# Editing a nanobody against Pyrobaculum aerophilum MoaC

The surface this nanobody covers is rich in lysines, with acidic loops and a small hydrophobic patch among them. It belongs to the probable cyclic pyranopterin monophosphate synthase (MoaC) of Pyrobaculum aerophilum. All structures and binding changes described here are computational predictions, not experimental observations.

Target sequence: MIVDISKKPDVFRYARASANADVKKCNTAVAAKAATVASRYLPFLHPLPLSATAWCKDGKFYVEGIAHWQTGVEMDVLFGVLVGLLGSGAVKIENLRVEIKQKQTTPPIIENVNTSEAPITREGDLVASAYGRMKVVNLDIVKNPVEKGHPIYAAQTAAALNAKRLCELLGGPCPSVQHFKIEIITSDSVEVRTFIKARDITPAPEALFSAGVALLTIWDMIKKYEKDENGQYPYTYISELHLD

Starting nanobody: EVQLVESGGGLVQPGGSLTLSCAASGFTFSEYDLAWYRQAPGKKRELVAAIYSGGSTLYMDSVKGRFTISRDNAKNSVYLQMNSLRAEDTAVYYCARDSPWDEYFDYWGQGTLVTVSS

Backbone model:
């Protein structure tokens, strides 16, 4: 279920997300674009008119966004960081988190940054596996149906659909997916493992993307209970996301 | 303005029952989601149960089958019926209301203490 927001007022919504990754060149154009279309990939996000900016500094990749709208923008900017890092060739991503989210009556200022897209290499193994881990406060919610649906089953479906859709965001040739598996485990955290076989080109970016989408789908479905009394996420983040 | 006042806490023996009440004022009660949280000494505040404006409910595994959340929109009140109480249920219990602008609980009561002890 997409939550009913018909009663919520329009206010300026701001969020900044970040992750650590060791990449040679940051693909900030892909990140900003991905944030603006995140609701097409994360199944329970409301569409909104997002303006987004991305940058790199000191081994971290950042996306911030604003909208004058009824919903927050933190999931959109998290998605932007994920896709931007994959478009930058990242194979290991750490601490994908919301740094801050805010609601304001006046427009926040976002700096525009000119960026270029760098193509990623599609050479490599035709079989790929990825692992992801997300820290959450409320593990019990993840294991049970909520009013919106079942977080794990929704995440499995979203990941399978998105395993074939990263190339829409990055451009270039798409792997011909021959097999996809996903496993989601709740221990002291939410853990995901994806496995992809492709015919032609390496599906390694797609293994990471589908794992990240699964975790972000779960996060979006449980976010009401993950936020503190100030609407922030002090304890919720994707701690690691990497190829096996 | 917005107020949430919990009552009904106290001392109870293991296996006993209590009903917590939360009286709400300062907002259109029927339009909001309500929740009960609890905080034991030295622990993080944790969700116990939630009830949506549409009437659907959510329970944590530790309380399923023992606790029941309900609401009475005519009395602007939310309740927590606690049965088969255990020592680990000892905590301060808080009533909370969701934000009108975002998906989180932004208004909280002062809490009511529940002690489960022989």
């Amino acid at each position: 279920m997409i939550v009913d927001i018909s009663k919520k007022p329009d206010v300026f919504r701001y969020a900044r997300a970040s992750a650590n990754a060791d990449v040679k060149k940051c693909n900030t154009a892909v990140a900003a674009k991905a944030a603006t279309v995140a609701s097409r990939y994360l199944p329970f996000l409301h569409p909104l008119p997002l303006s987004a900016t991305a940058w790199c500094k000191d081994g971290k990749f950042y996306v911030e966004g604003i909208a004058h709208w009824q919903t927050g923008v933190e999931m959109d900017v998290l998605f932007g960081v994920l896709v931007g890092l994959l478009g930058s060739g990242a194979v290991k991503i750490e601490n994908l988190r919301v740094e801050i989210k805010q609601k304001q009556t006046t427009p926040p200022i976002i700096e525009n940054v000119n960026t270029s897209e760098a193509p990623i290499t599609r050479e490599g193994d035709l079989v790929a596996s990825a692992y992801g881990r997300m820290k959450v406060v409320n593990l019990d919610i993840v294991k049970n149906p909520v009013e919106k649906g079942h977080p794990i089953y929704a995440a499995q479906t979203a990941a399978a659909l998105n395993a074939k859709r990263l190339c829409e965001l990055l451009g270039g040739p798409c792997p011909s997916v021959q097999h996809f598996k996903i496993e989601i485990i709740t221990s002291d955290s939410v853990e995901v493992r994806t496995f992809i076989k492709a015919r032609d080109i390496t599906p390694a970016p797609e293994a990471l993307f589908s794992a990240g989408v699964a975790l972000l789908t779960i996060w979006d479905m449980i976010k009401k209970y993950e936020k503190d009394e100030n609407g922030q996420y002090p304890y919720t983040y994707i701690s690691e996301l990497h190829l096996d | 303005e917005v107020q949430l006042v919990e009552s009904g806490g106290g001392l109870v023996q293991p296996g006993g029952s209590l009903t917590l009440s939360c009286a709400a004022s300062g907002f259109t009660f029927s339009e909001y989601d309500l929740a009960w949280y609890r905080q034991a000494p030295g622990k993080k505040r944790e969700l116990v149960a939630a009830i949506y404006s549409g009437g659907s409910t959510l329970y944590m595994d530790s309380v399923k089958g023992r606790f029941t959340i309900s609401r009475d929109n005519a009395k602007n009140s939310v309740y927590l019926q606690m049965n088969s109480l255990r020592a680990e249920d000892t905590a301060v219990y808080y009533c909370a209301r969701d934000s009108p602008w975002d998906e989180y609980f932004d208004y909280w009561g002062q809490g009511t203490l529940v002690t489960v002890s022989s």

Numbering runs sequentially along each chain, with no antibody scheme. The binder's CDR3 lies across target Lys101, Lys103 and the stretch from Lys223 to Gly231. Its CDR2 and nearby framework cover target Ile141, Tyr225 and the loop around Glu147. Each variant is built on the best design so far, the incumbent, and compared with it.

## 1. Ser53His/Trp101Tyr

Ser53 in CDR2 has no lasting contact, while Trp101 in CDR3 rests against target Pro9, Val11 and Lys103 and makes a backbone hydrogen bond to Arg13. The variant comes out slightly ahead in the prediction and becomes the incumbent.

Tyr101 keeps those contacts with a smaller ring, His53 grazes target Glu147, and binder Tyr52 settles against target Tyr225. Tryptophan's bulk seems unnecessary, but neither edit can claim the gain alone.

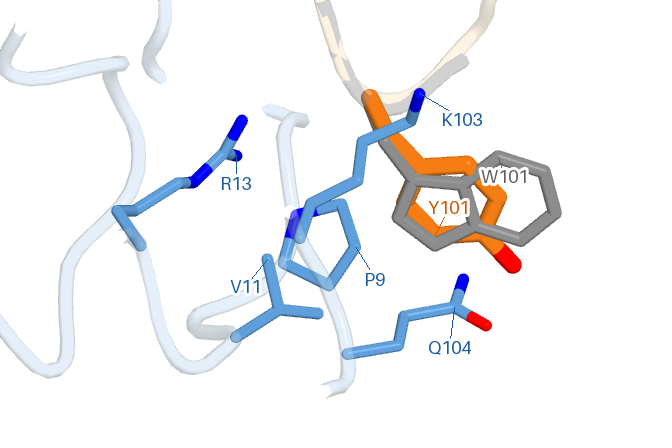
Trp101Tyr beside target Pro9, Val11, Arg13 and Lys103, with the old side chain gray, the new one orange and target residues blue. In every panel, a dashed line is a polar contact in that particular model; a bond that most other predictions lack is treated as absent in the text.

## 2. Leu58Met

Leu58 in CDR2 sits on the hydrophobic patch formed by target Ile141 and Tyr225. With methionine there, the design falls behind in the prediction, so leucine stays.

Met58 keeps Tyr225 but trades Ile141 for target Val146, and binder Glu31 loses its salt bridge to target Lys7. Leucine's branched tip probably fits the patch better than a flexible chain does.

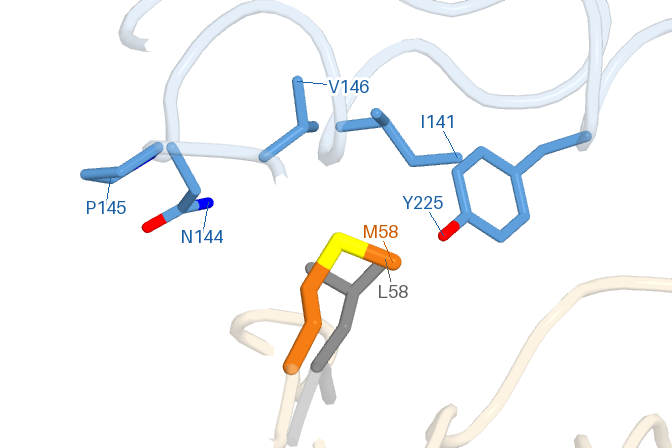
Leu58Met among target Ile141, Val146 and Tyr225.

## 3. His53Ser/Ser56Asn

In CDR2, His53 only brushes target Glu147, and Ser56 has no steady partner. The prediction puts this pair slightly behind, and it is dropped.

Neither new residue engages the target. Elsewhere, binder Glu31 loses its bridge to target Lys7 and binder Asp33 its packing against target Lys224, which may account for the small setback.

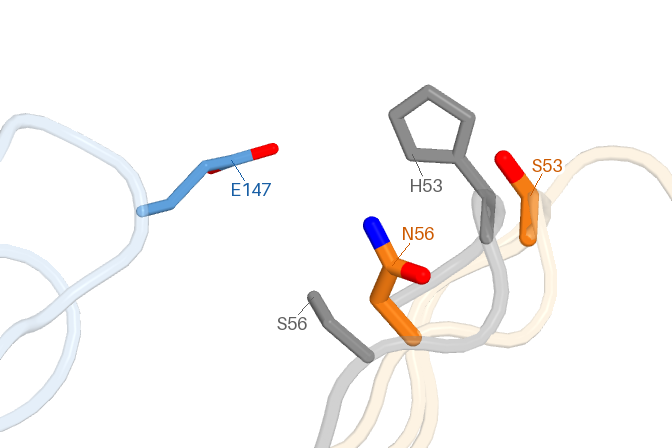
His53Ser/Ser56Asn near target Glu147.

## 4. Glu31Gln/Asp102Trp/Tyr104Gln

Glu31 in CDR1 pairs with target Lys7. In CDR3, Asp102 bridges target Lys101 and Lys227 despite nearby Glu74, while Tyr104 hydrogen-bonds to target Lys103 and lies along Lys227, Glu229, Asn230 and Gly231. This variant comes out far behind in the prediction and is discarded.

The binder can no longer be placed reliably, so its new contacts are unknown. Removing acids that face lysines along with a well-seated ring is plausibly costly, though the blame cannot be divided.

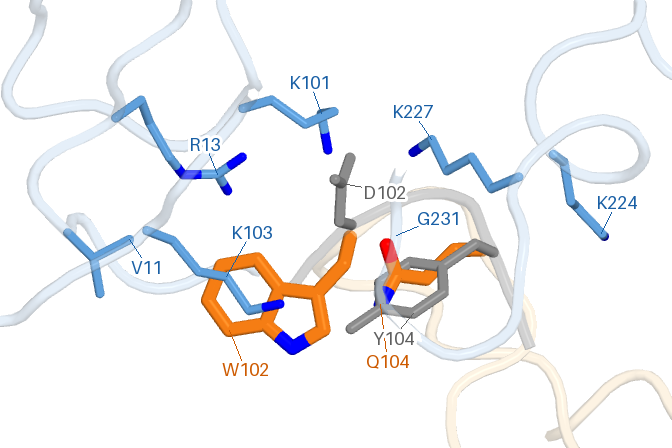
Asp102Trp/Tyr104Gln with target Lys101, Lys103, Lys227 and Gly231.

## 5. His53Ser/Ser56Tyr/Tyr107Ser

His53 makes only glancing contact with target Glu147, and neither Ser56 nor CDR3's Tyr107 holds on to the target. The combination comes out ahead in the prediction and is carried forward.

Tyr56 hydrogen-bonds to the backbone of target Pro145 and leans on Val146 and Glu147. Both new serines stay unengaged, while framework Lys44 gains a hydrogen bond to target Tyr235. Tyr56 is the likeliest contributor, since it reaches a loop that serine and asparagine miss, but it is not tested alone.

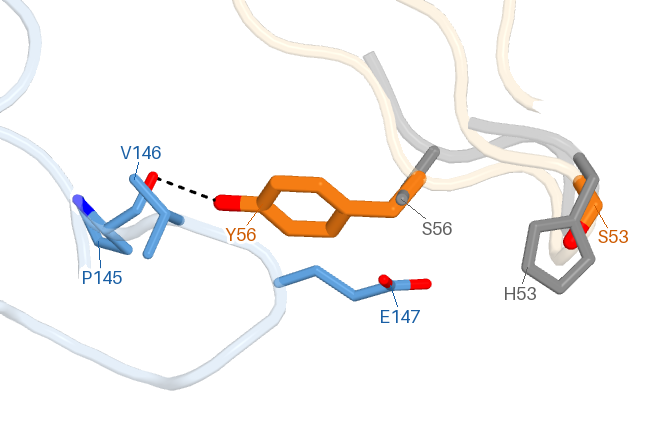
Ser56Tyr/His53Ser beside target Pro145, Val146 and Glu147.

## 6. Tyr101Asp

Tyr101 lies against target Pro9 and Lys103 and has the backbone hydrogen bond to Arg13. Aspartate edges slightly ahead in the prediction, giving a new incumbent.

Asp101 preserves these contacts and adds a salt bridge to target Lys103, although binder Lys44 loses its bond to target Tyr235. A backbone bond needs no particular side chain, and matching the lysine's charge appears to be worth a little more than a ring.

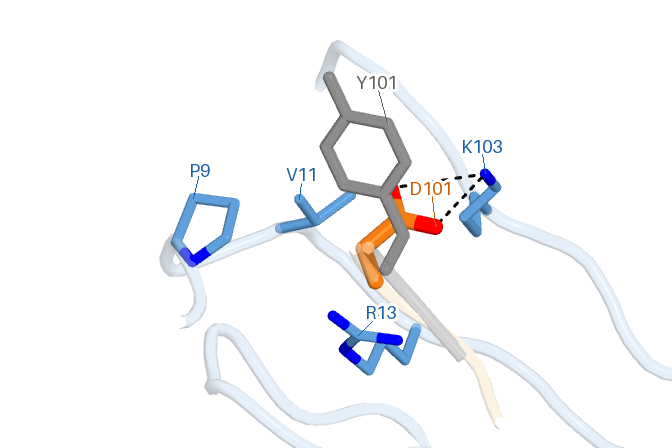
Tyr101Asp with target Pro9, Val11, Arg13 and Lys103.

## 7. Tyr56His/Asp101Tyr/Ser107Tyr

Tyr56 holds the target loop from Pro145 to Glu147, Asp101 pairs with target Lys103, and Ser107 has no stable contact. In the prediction this set comes out behind, leaving the incumbent in place.

His56 fails to hold the loop, Tyr101 packs without the salt bridge, and Tyr107 finds no partner. Binder Ala50 also slips off target Tyr225. The losses at 56 and 101 probably both matter.

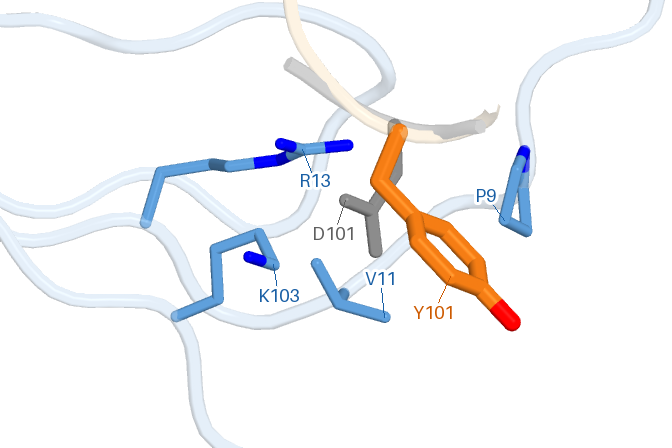
Asp101Tyr near target Pro9, Arg13 and Lys103.

## 8. Ala50Gly/Met60Ala/Asp101Tyr

Ala50 in CDR2 touches target Tyr225, framework Met60 covers target Asp140 and Ile141, and Asp101 bridges to target Lys103. The variant lands behind in the prediction and is not kept.

Gly50 loses its contact, Ala60 just skims Asp140, and Tyr101 cannot pair with the lysine's charge. Binder Glu31 also parts from target Lys7. The shorter side chains likely leave the hydrophobic patch underpacked, though the lost salt bridges confound that reading.

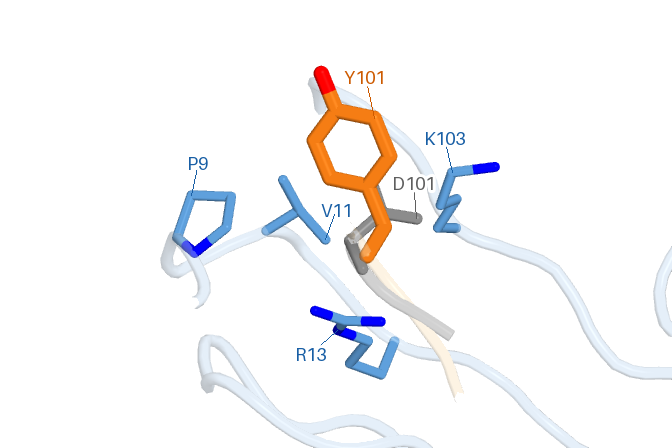
Asp101Tyr alongside target Pro9, Val11, Arg13 and Lys103.

## 9. Tyr32His

Tyr32 in CDR1 makes no persistent contact with the target. Histidine comes out ahead in the prediction and joins the incumbent.

His32 makes none either, so direct contacts do not explain the gain. Binder Asp33 and Asp98 now pack against target Lys224, which suggests an indirect effect on how the loops sit.

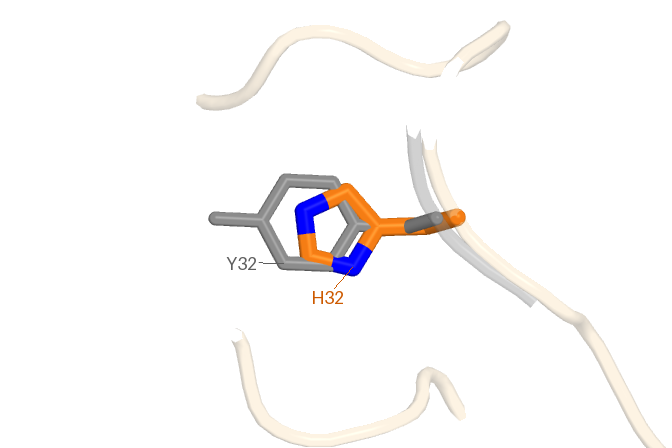
Tyr32His, with no target residue close enough to draw.

## 10. Glu31Leu

Glu31 forms the CDR1 salt bridge to target Lys7. The prediction places leucine behind, and glutamate is retained.

Leu31 hardly reaches the lysine, and framework Arg45 loses a salt bridge to target Glu229. As a lone edit, this is the clearest sign that the charge at position 31 is useful.

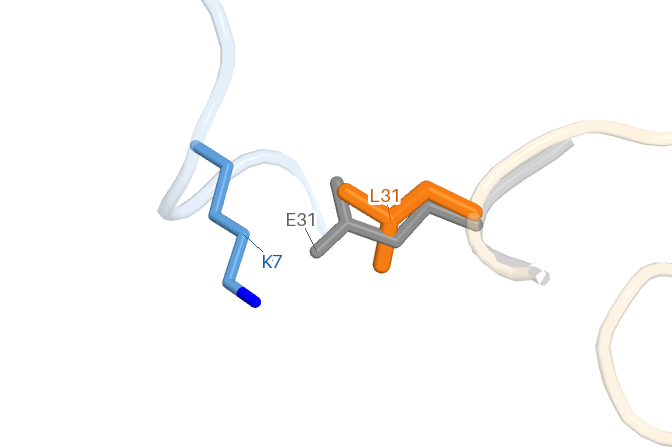
Glu31Leu next to target Lys7.

## 11. His32Tyr/Ala50Ser/Asp101Tyr

His32 has no steady target partner, Ala50 abuts target Tyr225, and Asp101 pairs with target Lys103. Together the edits come out behind in the prediction, so none is adopted.

Ser50 stays against Tyr225 and adds a hydrogen bond to it. Tyr101 covers target Pro9, Val11 and Lys103 but gives up the salt bridge, and framework Asp61 loses its own to target Lys143. The reversals at 32 and 101 could explain the result, leaving serine's value unsettled.

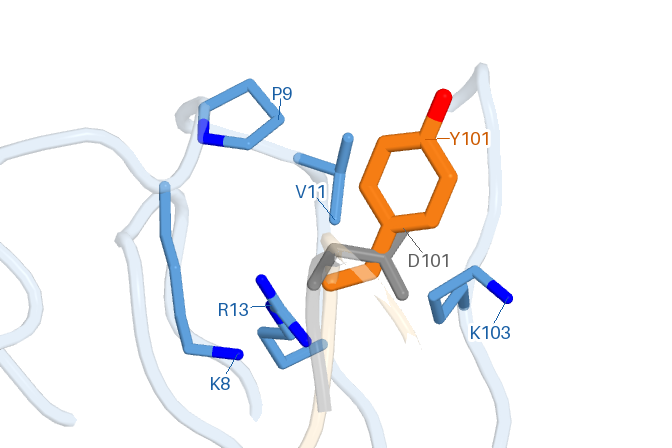
Asp101Tyr among target Lys8, Pro9, Val11, Arg13 and Lys103.

## 12. Tyr56Trp/Asp101Tyr/Tyr104Trp

Tyr56 bonds to the backbone of target Pro145, Asp101 bridges to target Lys103, and Tyr104 lines the target loop from Lys227 to Gly231. This variant finishes behind in the prediction, and the incumbent stands.

Both tryptophans pack against their loops, with Trp104 also reaching target Asp228. However, the Pro145 hydrogen bond and Lys103 salt bridge disappear, as do contacts from binder Lys44, Arg45 and Ala50. Extra ring surface apparently does not repay those losses.

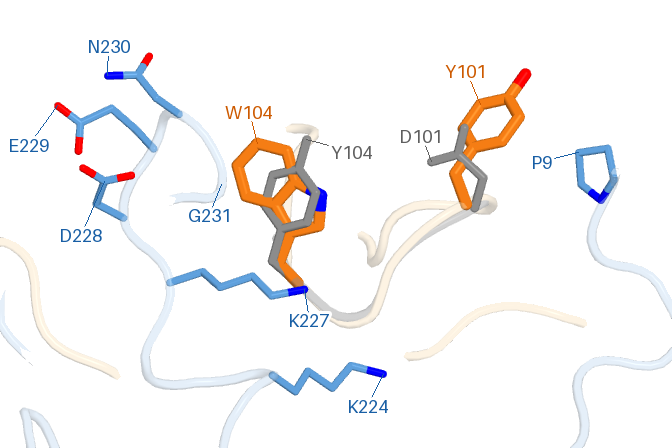
Tyr104Trp/Asp101Tyr with target Pro9, Lys224 and Lys227 through Gly231.

## 13. Tyr52Glu

Tyr52 in CDR2 leans on target Glu147 and hydrogen-bonds to target Tyr225. Glutamate moves ahead in the prediction and is kept.

Glu52 maintains both contacts while bringing a like charge close to Glu147, and binder Asp33 and Asp98 stop packing against target Lys224. These contacts do not explain the gain. One possibility is that the surrounding lysines favor extra negative charge enough to outweigh local repulsion.

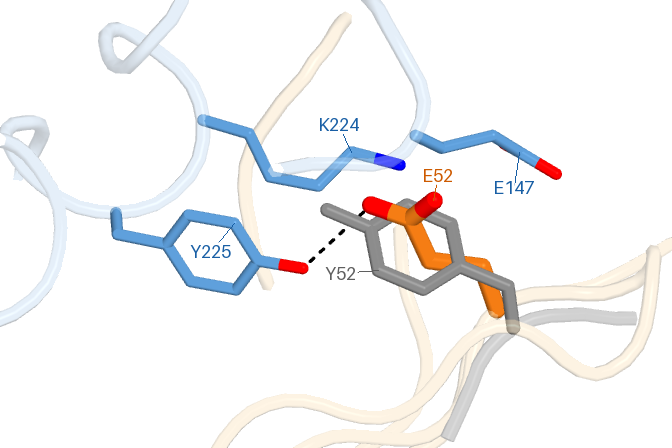
Tyr52Glu near target Glu147, Lys224 and Tyr225.

## 14. Phe105Asp

Phe105 in CDR3 nestles against target Lys224 and Tyr225. The edit leaves the design far behind in the prediction, so phenylalanine remains.

The binder shifts, with Asp105 only grazing target Lys103. Binder Glu52 loses its bond to target Tyr225, and binder Tyr56 lifts off target Val146 and Glu147. Some new framework contacts form, but the ring seems to anchor the interface in a way an acid cannot, even beside a lysine.

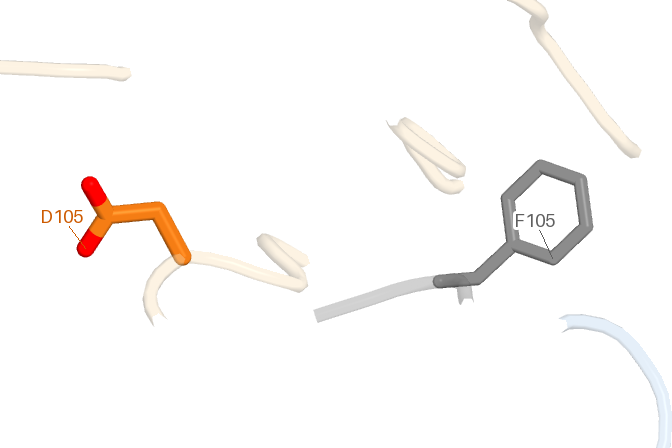
Phe105Asp, with the old binder laid onto the new pose and no target residue close enough to draw.

## 15. Leu58Ile/Tyr104Leu

Leu58 spans target Ile141 and Tyr225, while Tyr104 covers target Lys227, Glu229, Asn230 and Gly231. The pair comes out far behind in the prediction and is set aside.

Ile58 retains only Tyr225, and Leu104 no longer reaches Asn230 or Gly231. Binder Glu52 also switches its hydrogen bond from target Tyr225 to the backbone of Glu147. Shape probably matters beyond hydrophobicity, although the two effects cannot be separated.

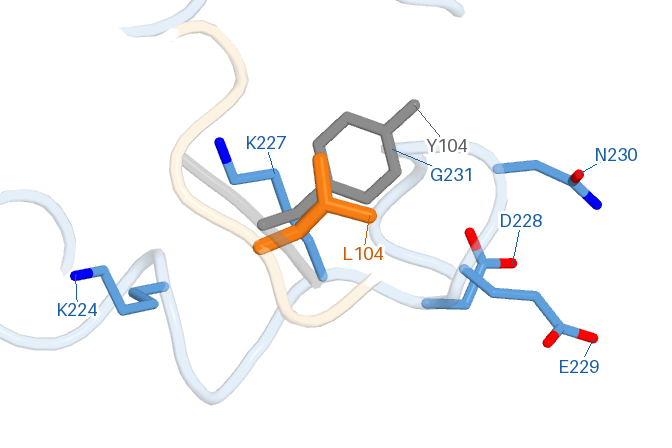
Tyr104Leu beside target Lys224 and Lys227 through Gly231.

## 16. Glu52Tyr/Asp101Tyr

Glu52 contacts target Glu147 and Tyr225, and Asp101 contacts target Pro9, Arg13 and Lys103. Restoring both tyrosines puts the variant behind in the prediction, and the acids stay.

Tyr52 keeps the same partners, while Tyr101 adds target Val11 but forfeits the Lys103 salt bridge. This agrees with variants 6 and 13, and suggests that negative charge serves better than a ring at both sites.

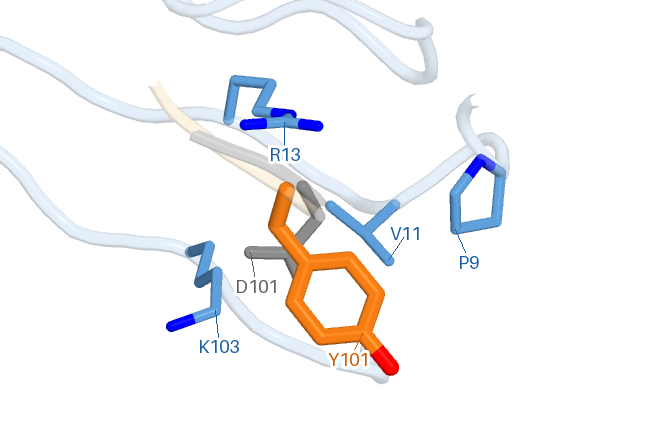
Asp101Tyr facing target Pro9, Val11, Arg13 and Lys103.

## The final design and what the target wants

Variant 13 is the overall best, carrying Tyr32His/Tyr52Glu/Ser56Tyr/Trp101Asp/Tyr107Ser. It comes out far ahead of the starting nanobody in the prediction, with a confidently modelled interface.

Final nanobody: EVQLVESGGGLVQPGGSLTLSCAASGFTFSEHDLAWYRQAPGKKRELVAAIESGGYTLYMDSVKGRFTISRDNAKNSVYLQMNSLRAEDTAVYYCARDSPDDEYFDSWGQGTLVTVSS

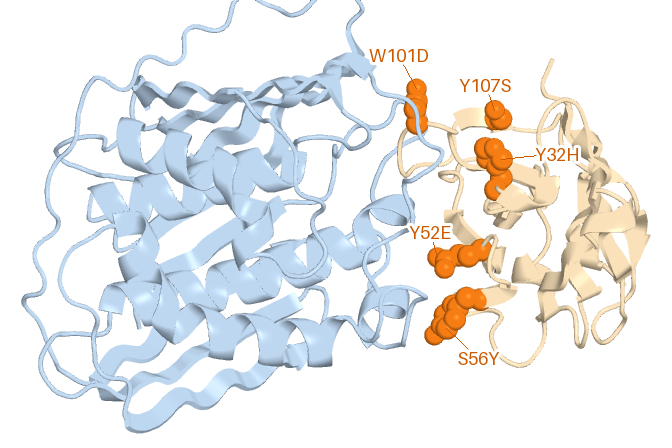
The whole final complex, with the target pale blue, the binder pale orange and side chains that differ from the start as orange spheres.

The predictions favor acids facing the target's lysines. Binder Glu31 pairs with target Lys7, and binder Asp33 and Asp98 with target Lys224. The CDR3 run of Asp101, Asp102 and Glu103 engages target Lys101, Lys103, Lys148, Lys223 and Lys227. Binder Glu52 and His32 are also favored, for less clear reasons.

They equally favor a closely fitted nonpolar core: binder Phe105 on target Lys224 and Tyr225, and binder Leu58 across target Ile141 and Tyr225, supported by the binder's Leu47, Ala50 and Met60. Tyrosine is the preferred residue of those tried at binder positions 56 and 104, where it lies along the target's Pro145 and Asn230 loops respectively.

For predicted binding, avoid removing the paired acids, replacing the ring at 105 with an acid, or assuming another hydrophobic residue can stand in for Leu58. Trimming the core or swapping those tyrosines also looks unfavorable, though that evidence comes only from combined edits.